The target is Stress responsive A/B Barrel Domain protein.

Target sequence: MTEQTRRSFLGRLAKGAALGGLLLLPGQPASAGSAKKGFIHQVYFWLRKPENEQDKARLLEGLRMLSKVKTIREYHIGVPAGATRDVVDASYAISWMLVFKDKAAQDAYQVDPIHLKFVEEYSALWSKVVVYDSIAVE

Starting nanobody, numbered sequentially along the chain: EVQLVESGGRLVRTGGSLRLSCAASGSTLKDRNMGWFRQAPGKEREVVALISSSDTGTWHADFVKGRFTISRDNAKNTVYLQMNSLKPEDTAVYYCAAPSDNGYHFYWGQGTQVTVSS

Predicted complex (target, then binder):
């Protein structure tokens, strides 16, 4: 796990920098700062054929492949939860939420060959995509 | 909408060098990841190199590592592919591509031909 992740990261970014080996201090949290508290990449997909269950299943398959990109800290693949309040936009078909360490990790995700393959193979399935990227203030 | 125009492809000898340019119009490239791709006759298109929006994240395919370098100049709204130590198997049409604003669609240029002679 850690050896595979370390090797993959170095191979993709071509950086010679190693992590600091200090066991005690990666966790000394600075105060609020976007780079230290994470980067959230939230994506909503609308299908070209919203009623087509096979297309929905194919997009889910593609997202499961995409979830293997090594810079992803956490992910969630979802569907609308069924709430009907006026402020709830339930018009999308699939949601895709990612947490990255920082913007650089998200940039690396976007240039990852897996991400490129995902867009090439699956982009015909959706008619609209909306993205909300955010960084922490707390 | 982004329009991409590749240039710089031509005939070069084995061992030679060439720099391809990809100029963008209709939108700035400084916020976009970019890529160079190629397609040789009778083969599938393949990714050659990718560069992040910040120019510090690059990826190069193994078949070009050490020979090709992707770079960008945001002031000129242009992405480059420096190609060194060219081989006959590098002969292909080279394309640049840019993702849409949301990153889940790509715009493609029309391509530029590179031919490497022995």
């Amino acid at each position: 796990m850690t050896e595979q992740t370390r090797r993959s990261f170095l191979g993709r970014l071509a950086k010679g920098a190693a992590l600091g080996g200090l066991l005690l201090l990666p966790g000394q949290p600075a105060s609020a700062g976007s780079a230290k508290k994470g980067f959230i990449h939230q994506v909503y997909f609308w299908l070209r054929k919203p009623e087509n269950e096979q297309d929905k299943a194919r997009l889910l398959e593609g997202l499961r492949m995409l979830s293997k990109v090594k810079t992803i800290r956490e992910y969630h693949i979802g569907v609308p939860a069924g709430a009907t309040r006026d402020v709830v936009d339930a018009s999308y078909a699939i949601s895709w939420m990612l947490v990255f360490k920082d913007k650089a990790a998200q940039d690396a995700y976007q240039v990852d060959p897996i991400h490129l393959k995902f867009v090439e193979e699956y982009s015909a399935l959706w008619s609209k995509v909306v993205v909300y990227d955010s960084i922490a203030v707390e | 909408e982004v329009q991409l125009v590749e240039s710089g492809g031509r005939l070069v000898r084995t061992g030679g060098s060439l720099r391809l340019s990809c100029a963008a119009s209709g939108s700035t490239l400084k916020d976009r990841n970019m890529g160079w791709f190629r397609q040789a006759p009778g083969k599938e298109r393949e990714v050659v190199a990718l560069i992040s929006s910040s120019d510090t994240g690059t990826w190069h395919a193994d078949f070009v590592k050490g020979r090709f370098t992707i770079s960008r100049d945001n002031a000129k709204n242009t992405v480059y592919l420096q190609m060194n130590s060219l081989k006959p198997e590098d002969t292909a049409v080279y394309y640049c591509a840019a993702p849409s604003d949301n990153g889940y669609h790509f715009y493609w240029g029309q391509g530029t031909q590179v031919t490497v002679s022995s």

All structures and effects described here are a structural model's predictions, plausible but untested by experiment.

The first variant puts histidine in place of Ser54, in the nanobody's CDR2, and the predicted effect is negative. The serine has no lasting contact with the target, and the model cannot place the histidine variant reliably, so the contacts do not explain the loss. The starting design remains the template, the design on which new swaps are made and against which they are judged.

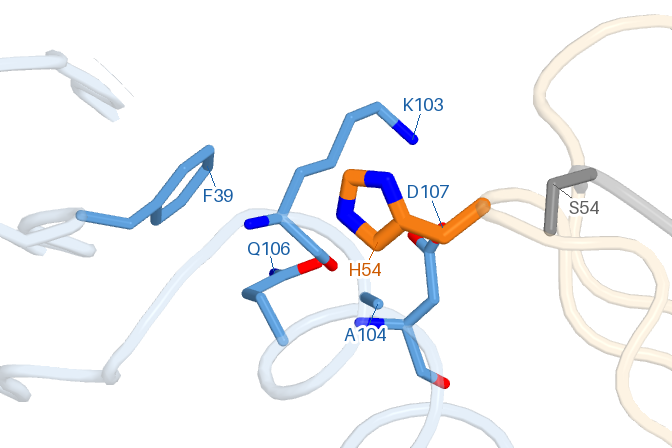
Histidine (orange) in place of Ser54 (gray), overlaid on the template's pose, with target Lys103, Ala104 and Asp107 in blue. Dashes in these pictures mark polar contacts in a single prediction; the description keeps to bonds found in a majority of the models.

With leucine in place of Phe106, in CDR3, the nanobody is much less likely to bind, by the model. The phenylalanine ring lies against Leu116 and Val119 on a target helix. Leucine is also hydrophobic but may cover too little of that patch in this setting, although its pose is too uncertain to tell. The swap is dropped.

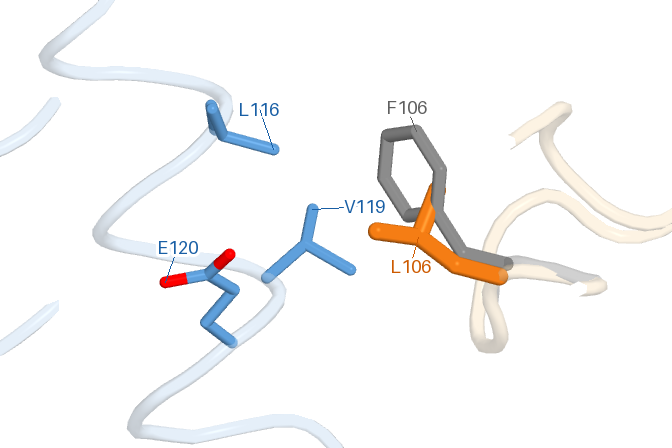
Leucine in place of Phe106, overlaid on the template's pose beside target Leu116, Val119 and Glu120.

The next variant combines alanine in place of Asn33 in CDR1, glycine in place of Thr56 in CDR2 and aspartate in place of Asn102 in CDR3. Their predicted effect is negative, and the template stands. Asn33 hydrogen-bonds to target Gln110 and rests on Val111, while the binder's Asn102 meets target Val129 and its Thr56 has no steady partner. The variant yields no dependable pose, and no single swap can be blamed.

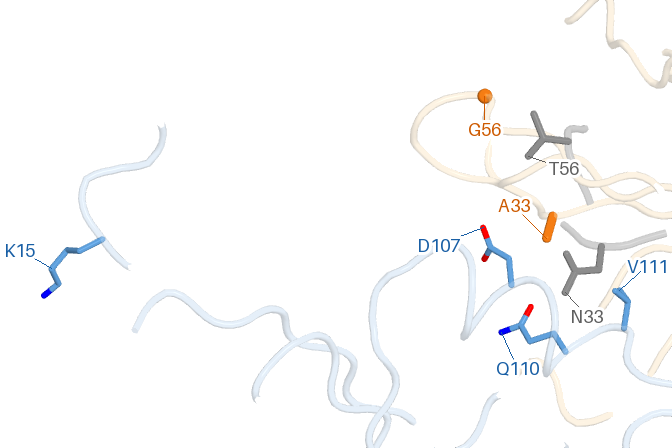
Alanine in place of Asn33 and glycine in place of Thr56, with target Asp107, Gln110 and Val111.

Glycine in place of Asn33, alone, makes binding less likely in the model and is not kept. It removes the side chain that reaches target Gln110 and Val111, and it may also loosen CDR1. Without a trustworthy pose, the two explanations cannot be separated.

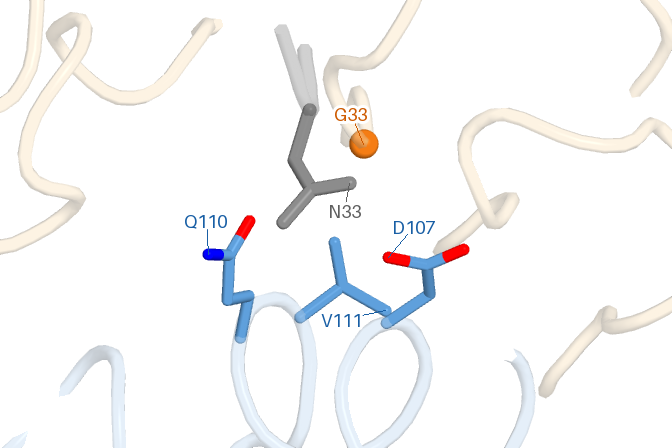
Glycine in place of Asn33, near target Asp107, Gln110 and Val111.

For serine in place of Gly103, in CDR3, the predicted effect is negative. The glycine only grazes target His115 and Val119, and the serine variant's placement is unresolved. Glycine permits backbone turns that other residues find costly, so its value may lie in shaping the loop. It stays in the template.

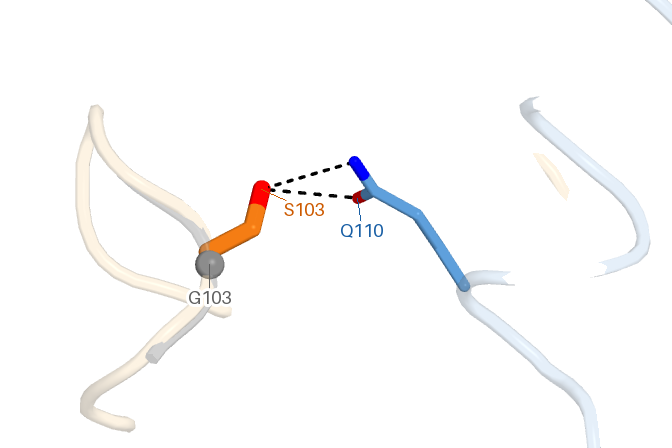
Serine in place of Gly103, with target Gln110.

Lysine in place of the same Gly103 has a strongly negative predicted effect and is set aside. Again the model offers no reliable arrangement of the complex. A long, charged side chain is plausibly harder to fit than serine where the loop passes target His115 and Val119.

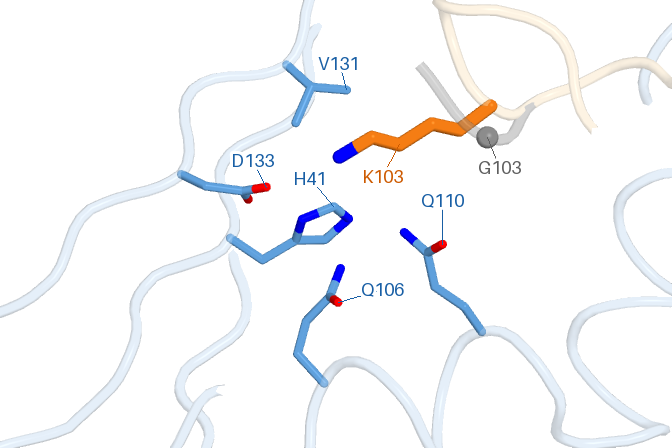
Lysine in place of Gly103, overlaid on the template's pose near target His41, Gln110, Val131 and Asp133.

Glycine in place of Phe106 leaves the nanobody far less likely to bind, by the model. Its pose is uncertain, but glycine has nothing to replace the ring's cover of target Leu116 and Val119. This suggests that the position needs hydrophobic bulk, and the template keeps its phenylalanine.

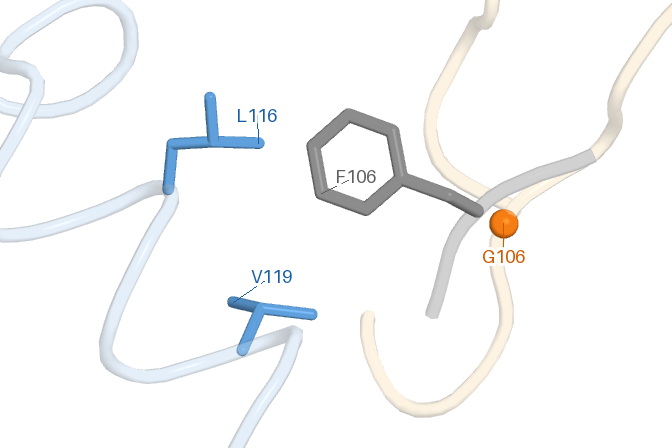
Glycine in place of Phe106, overlaid on the template's pose beside target Leu116 and Val119.

With tyrosine in place of His105, in CDR3, the predicted effect is negative. The histidine merely brushes target Val119, and the tyrosine cannot be located with confidence, so the contacts give no clear reason. The template is unchanged.

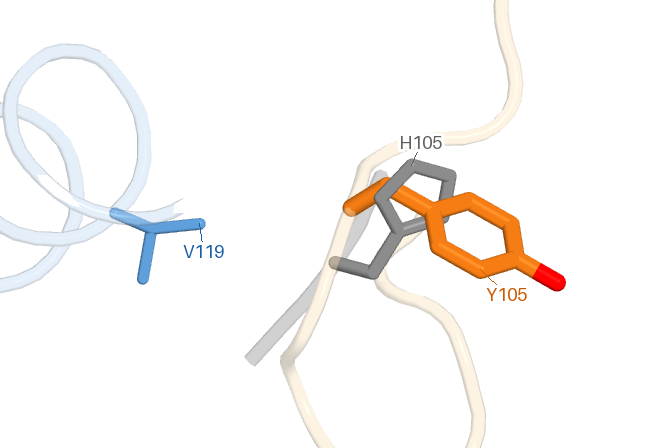
Tyrosine in place of His105, overlaid on the template's pose next to target Val119.

Another variant carries three CDR3 swaps: phenylalanine in place of Pro99, threonine in place of Asn102 and leucine in place of Phe106. The predicted effect is strongly positive, and this becomes the template. Where Pro99 has no steady partner, Phe99 lies against target His115, whose ring suits an aromatic neighbor. Thr102, with its methyl-bearing branch, keeps the contact with target Val129 and adds Val131 on the same strand. Leu106 touches target Val119 but gives up Leu116, which the binder's Leu50 now meets. Since Leu106 alone is strongly unfavorable, the other swaps probably offset it or change its surroundings, but their shares of the credit are unknown.

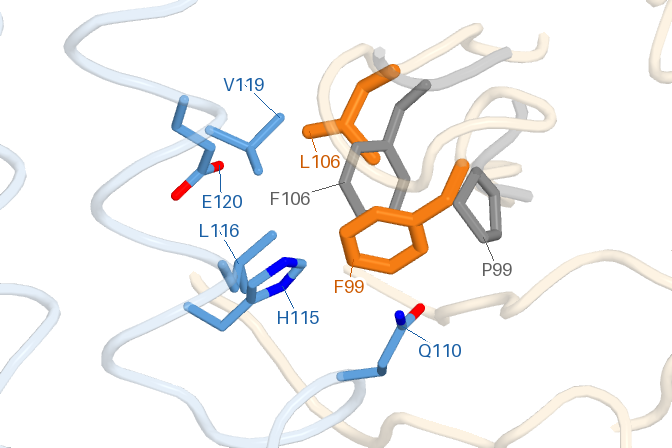
Leucine in place of Phe106 and phenylalanine in place of Pro99, with target His115, Leu116 and Val119.

On this new template, asparagine in place of Gly103 makes binding much less likely, by the model, and is rejected. The glycine backbone here hydrogen-bonds to target His115, whereas asparagine holds no stable contact. The nanobody shifts, separating Phe99 from target His115 and breaking the bond from Tyr104 to target His41. New contacts, from Asp101 to target Gln110 and from Tyr104 to target Val119, apparently fail to compensate. Glycine seems to help seat the whole loop.

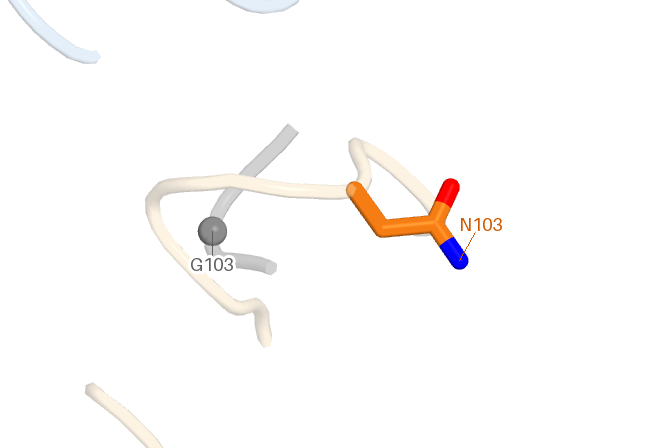
Asparagine in place of Gly103, with the template overlaid on the variant's pose and no target residue near enough to draw.

Phenylalanine in place of Tyr104, in CDR3, has a large negative predicted effect. The tyrosine sits in a pocket lined by target Val43, Phe45, Phe118, Trp126, Val129 and Val131, and hydrogen-bonds to His41 and Tyr109. Lacking the hydroxyl, phenylalanine loses those bonds and much of the pocket, lying instead against target Ser123, Trp126 and Val129. The binder's Phe99 and Gly103 also let go of target His115. The hydroxyl probably fixes the ring deep in the pocket, and tyrosine is retained.

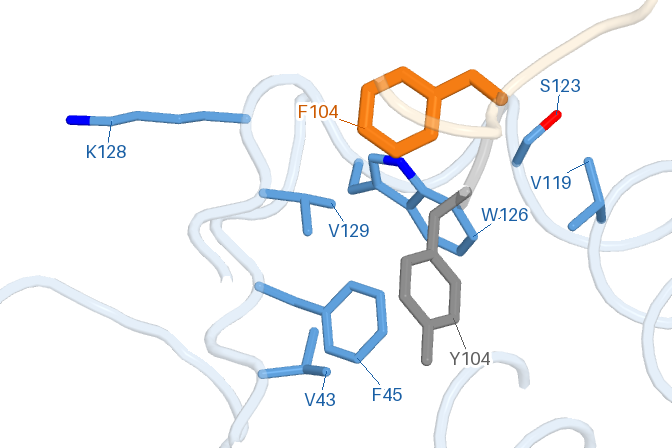
Phenylalanine in place of Tyr104, with target Val43, Phe45, Ser123, Trp126 and Val129.

Next come alanine in place of Asn33, proline in place of Phe99 and serine in place of His105. By the model, this variant is far less likely to bind, so the template holds. Ala33 keeps target Val111 but loses the hydrogen bond to Gln110, Pro99 gives up target His115, and Ser105 only skims target Val119. A salt bridge appears between framework Arg45 and target Glu120 without rescuing the design. Losing the Phe99 ring is a plausible cause, though it is not tested alone.

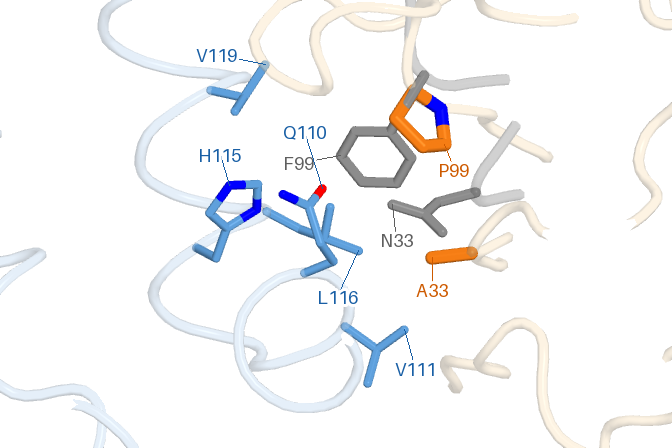
Alanine in place of Asn33 and proline in place of Phe99, with target Gln110, Val111 and His115.

Histidine in place of Leu50 in CDR2, together with leucine in place of Tyr104 and isoleucine in place of Leu106, gives a strongly negative prediction and is discarded. His50 retains target Val111 but not Leu116, while Ile106 reaches both target Leu116 and Val119. Leu104 fills only part of the pocket and cannot hydrogen-bond to target His41 or Tyr109. The nanobody moves, gaining hydrogen bonds to target Lys103 and Asp107 but pulling Val47 off target Leu116 and Trp59 off target Pro113. The earlier single swap at 104 makes the missing tyrosine a likely contributor.

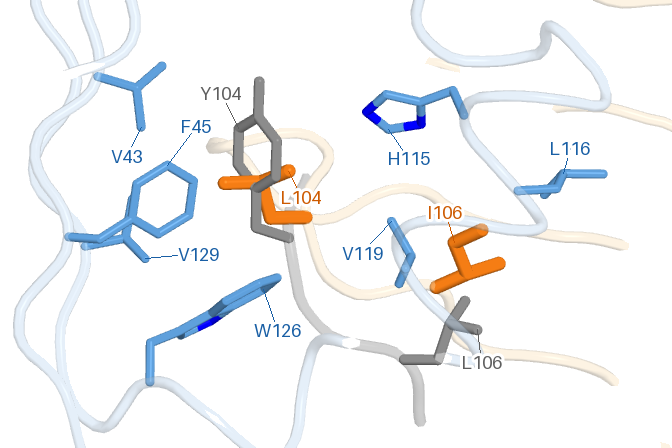
Leucine in place of Tyr104 and isoleucine in place of Leu106, with target Phe45, Leu116, Val119 and Trp126.

A variant with leucine in place of Asn33, asparagine in place of Gly103 and leucine in place of His105 is less likely to bind, by the model, and is not adopted. Leu33 leans on target Gln110 and Val111 without the former hydrogen bond. Neither Asn103 nor Leu105 keeps a steady contact, and the backbone bond to target His115 is gone, though the binder's Trp59 gains target Val111. The setback is smaller than with Asn103 alone, so the accompanying swaps may soften it.

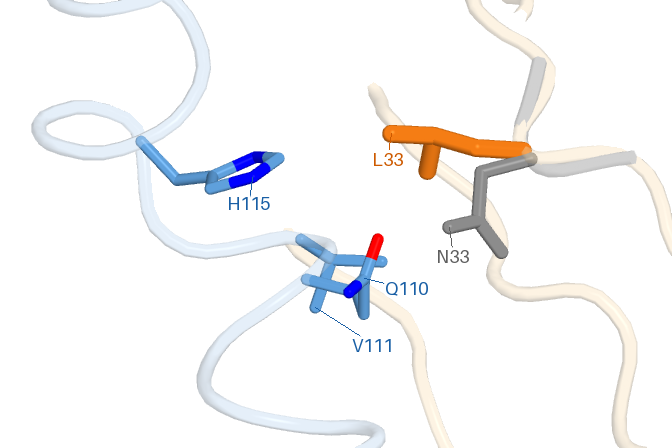
Leucine in place of Asn33, with target Gln110, Val111 and His115.

The predicted effect of isoleucine in place of Ser52, in CDR2, is negative. Serine lightly touches target Asp107 and Val111, and isoleucine presses against both. Elsewhere, the binder's Trp108 gains target Glu120 while its Leu50 loses target Leu116. The branched side chain may crowd the charged aspartate or disturb nearby packing, and the template keeps serine.

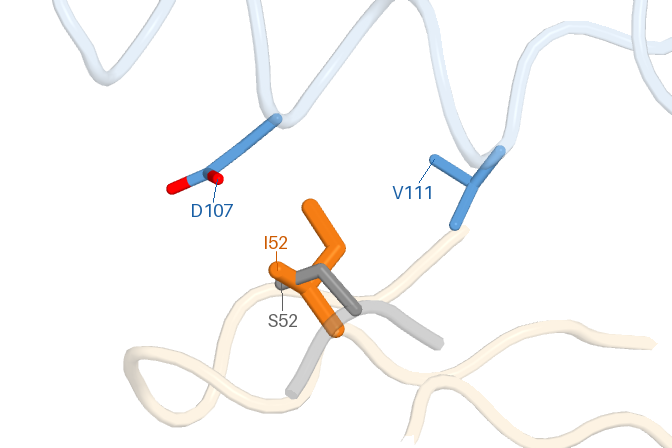
Isoleucine in place of Ser52, beside target Asp107 and Val111.

Isoleucine in place of Gly57, also in CDR2, makes the nanobody more likely to bind, by the model. Glycine scarcely reaches target Val111, whereas isoleucine spreads across Asp107, Ala108 and Val111 on the target helix, with no contact lost elsewhere. It appears to fill vacant space over a partly hydrophobic surface. The swap joins the template.

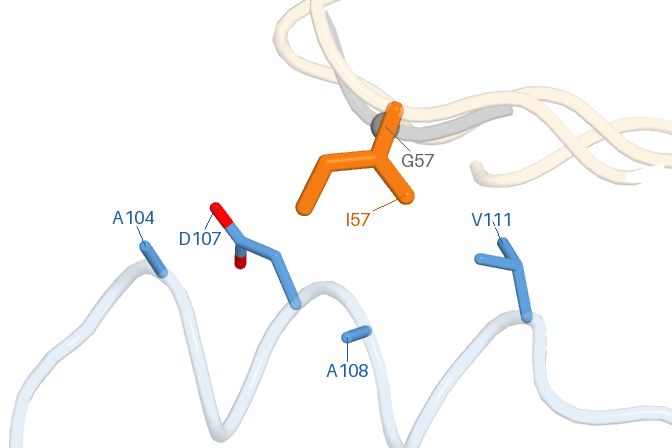
Isoleucine in place of Gly57, with target Ala104, Asp107, Ala108 and Val111.

Alanine in place of Asn33, now as a single swap, has a positive predicted effect and is carried forward. In this template Asn33 rests on target Val111 but no longer hydrogen-bonds to Gln110. Alanine just brushes that glutamine, while the binder's Ser53 gains backbone and side-chain hydrogen bonds to it and Ser52 settles against target Asp107. The smaller residue may let CDR2 approach more closely. The earlier losses with alanine involve other swaps, and both they and the glycine variant come from templates in which Asn33 still makes its hydrogen bond.

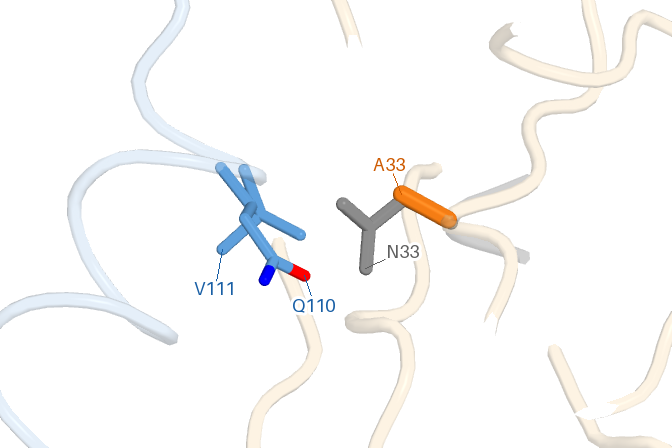
Alanine in place of Asn33, beside target Gln110 and Val111.

This last variant is the best design overall, with a confidently modelled interface, and is predicted to be far more likely to bind than the start. It carries Ala33, Ile57, Phe99, Thr102 and Leu106.

Final sequence: EVQLVESGGRLVRTGGSLRLSCAASGSTLKDRAMGWFRQAPGKEREVVALISSSDTITWHADFVKGRFTISRDNAKNTVYLQMNSLKPEDTAVYYCAAFSDTGYHLYWGQGTQVTVSS

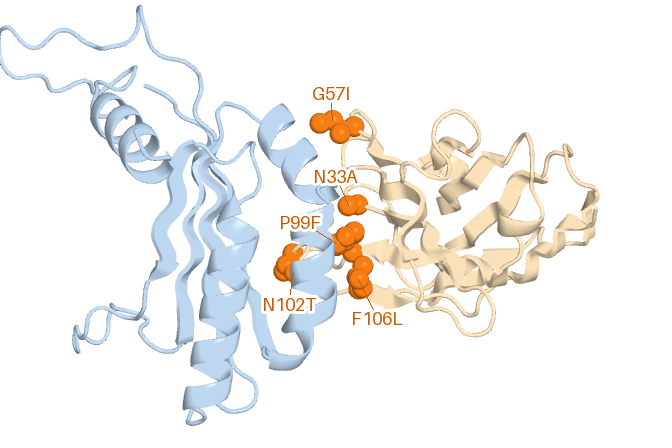
The whole final complex, with the target pale blue, the nanobody pale orange and the side chains that differ from the start as orange spheres.

The predictions favor a binder anchored by tyrosine at 104, its ring in the target's hydrophobic pocket and its hydroxyl bonded to target His41 and Tyr109. Glycine at 103 lets the backbone meet target His115. Around this anchor they favor, as a set, an aromatic ring at 99 against target His115 and Val119, threonine at 102 over target Val129 and Val131, and leucine at 106 on target Val119.

Along the helices, the model prefers hydrophobic cover: the binder's Phe37, Val47 and Leu50 around target Leu116, Ile57 over target Ala108 and Val111, and Trp59 on target Val111 and Pro113. Small polar serines at 52 to 54 suit target Asp107 and Gln110, and alanine suits position 33 once Ile57 is present.

The predictions argue against losing the hydroxyl at 104, adding a side chain at 103, stripping 33 or 106 down to glycine, and introducing bulky residues such as isoleucine at 52, histidine at 54 or tyrosine at 105. They also depend on context, since Leu106 and Ala33 both appear in rejected variants as well as in the best design.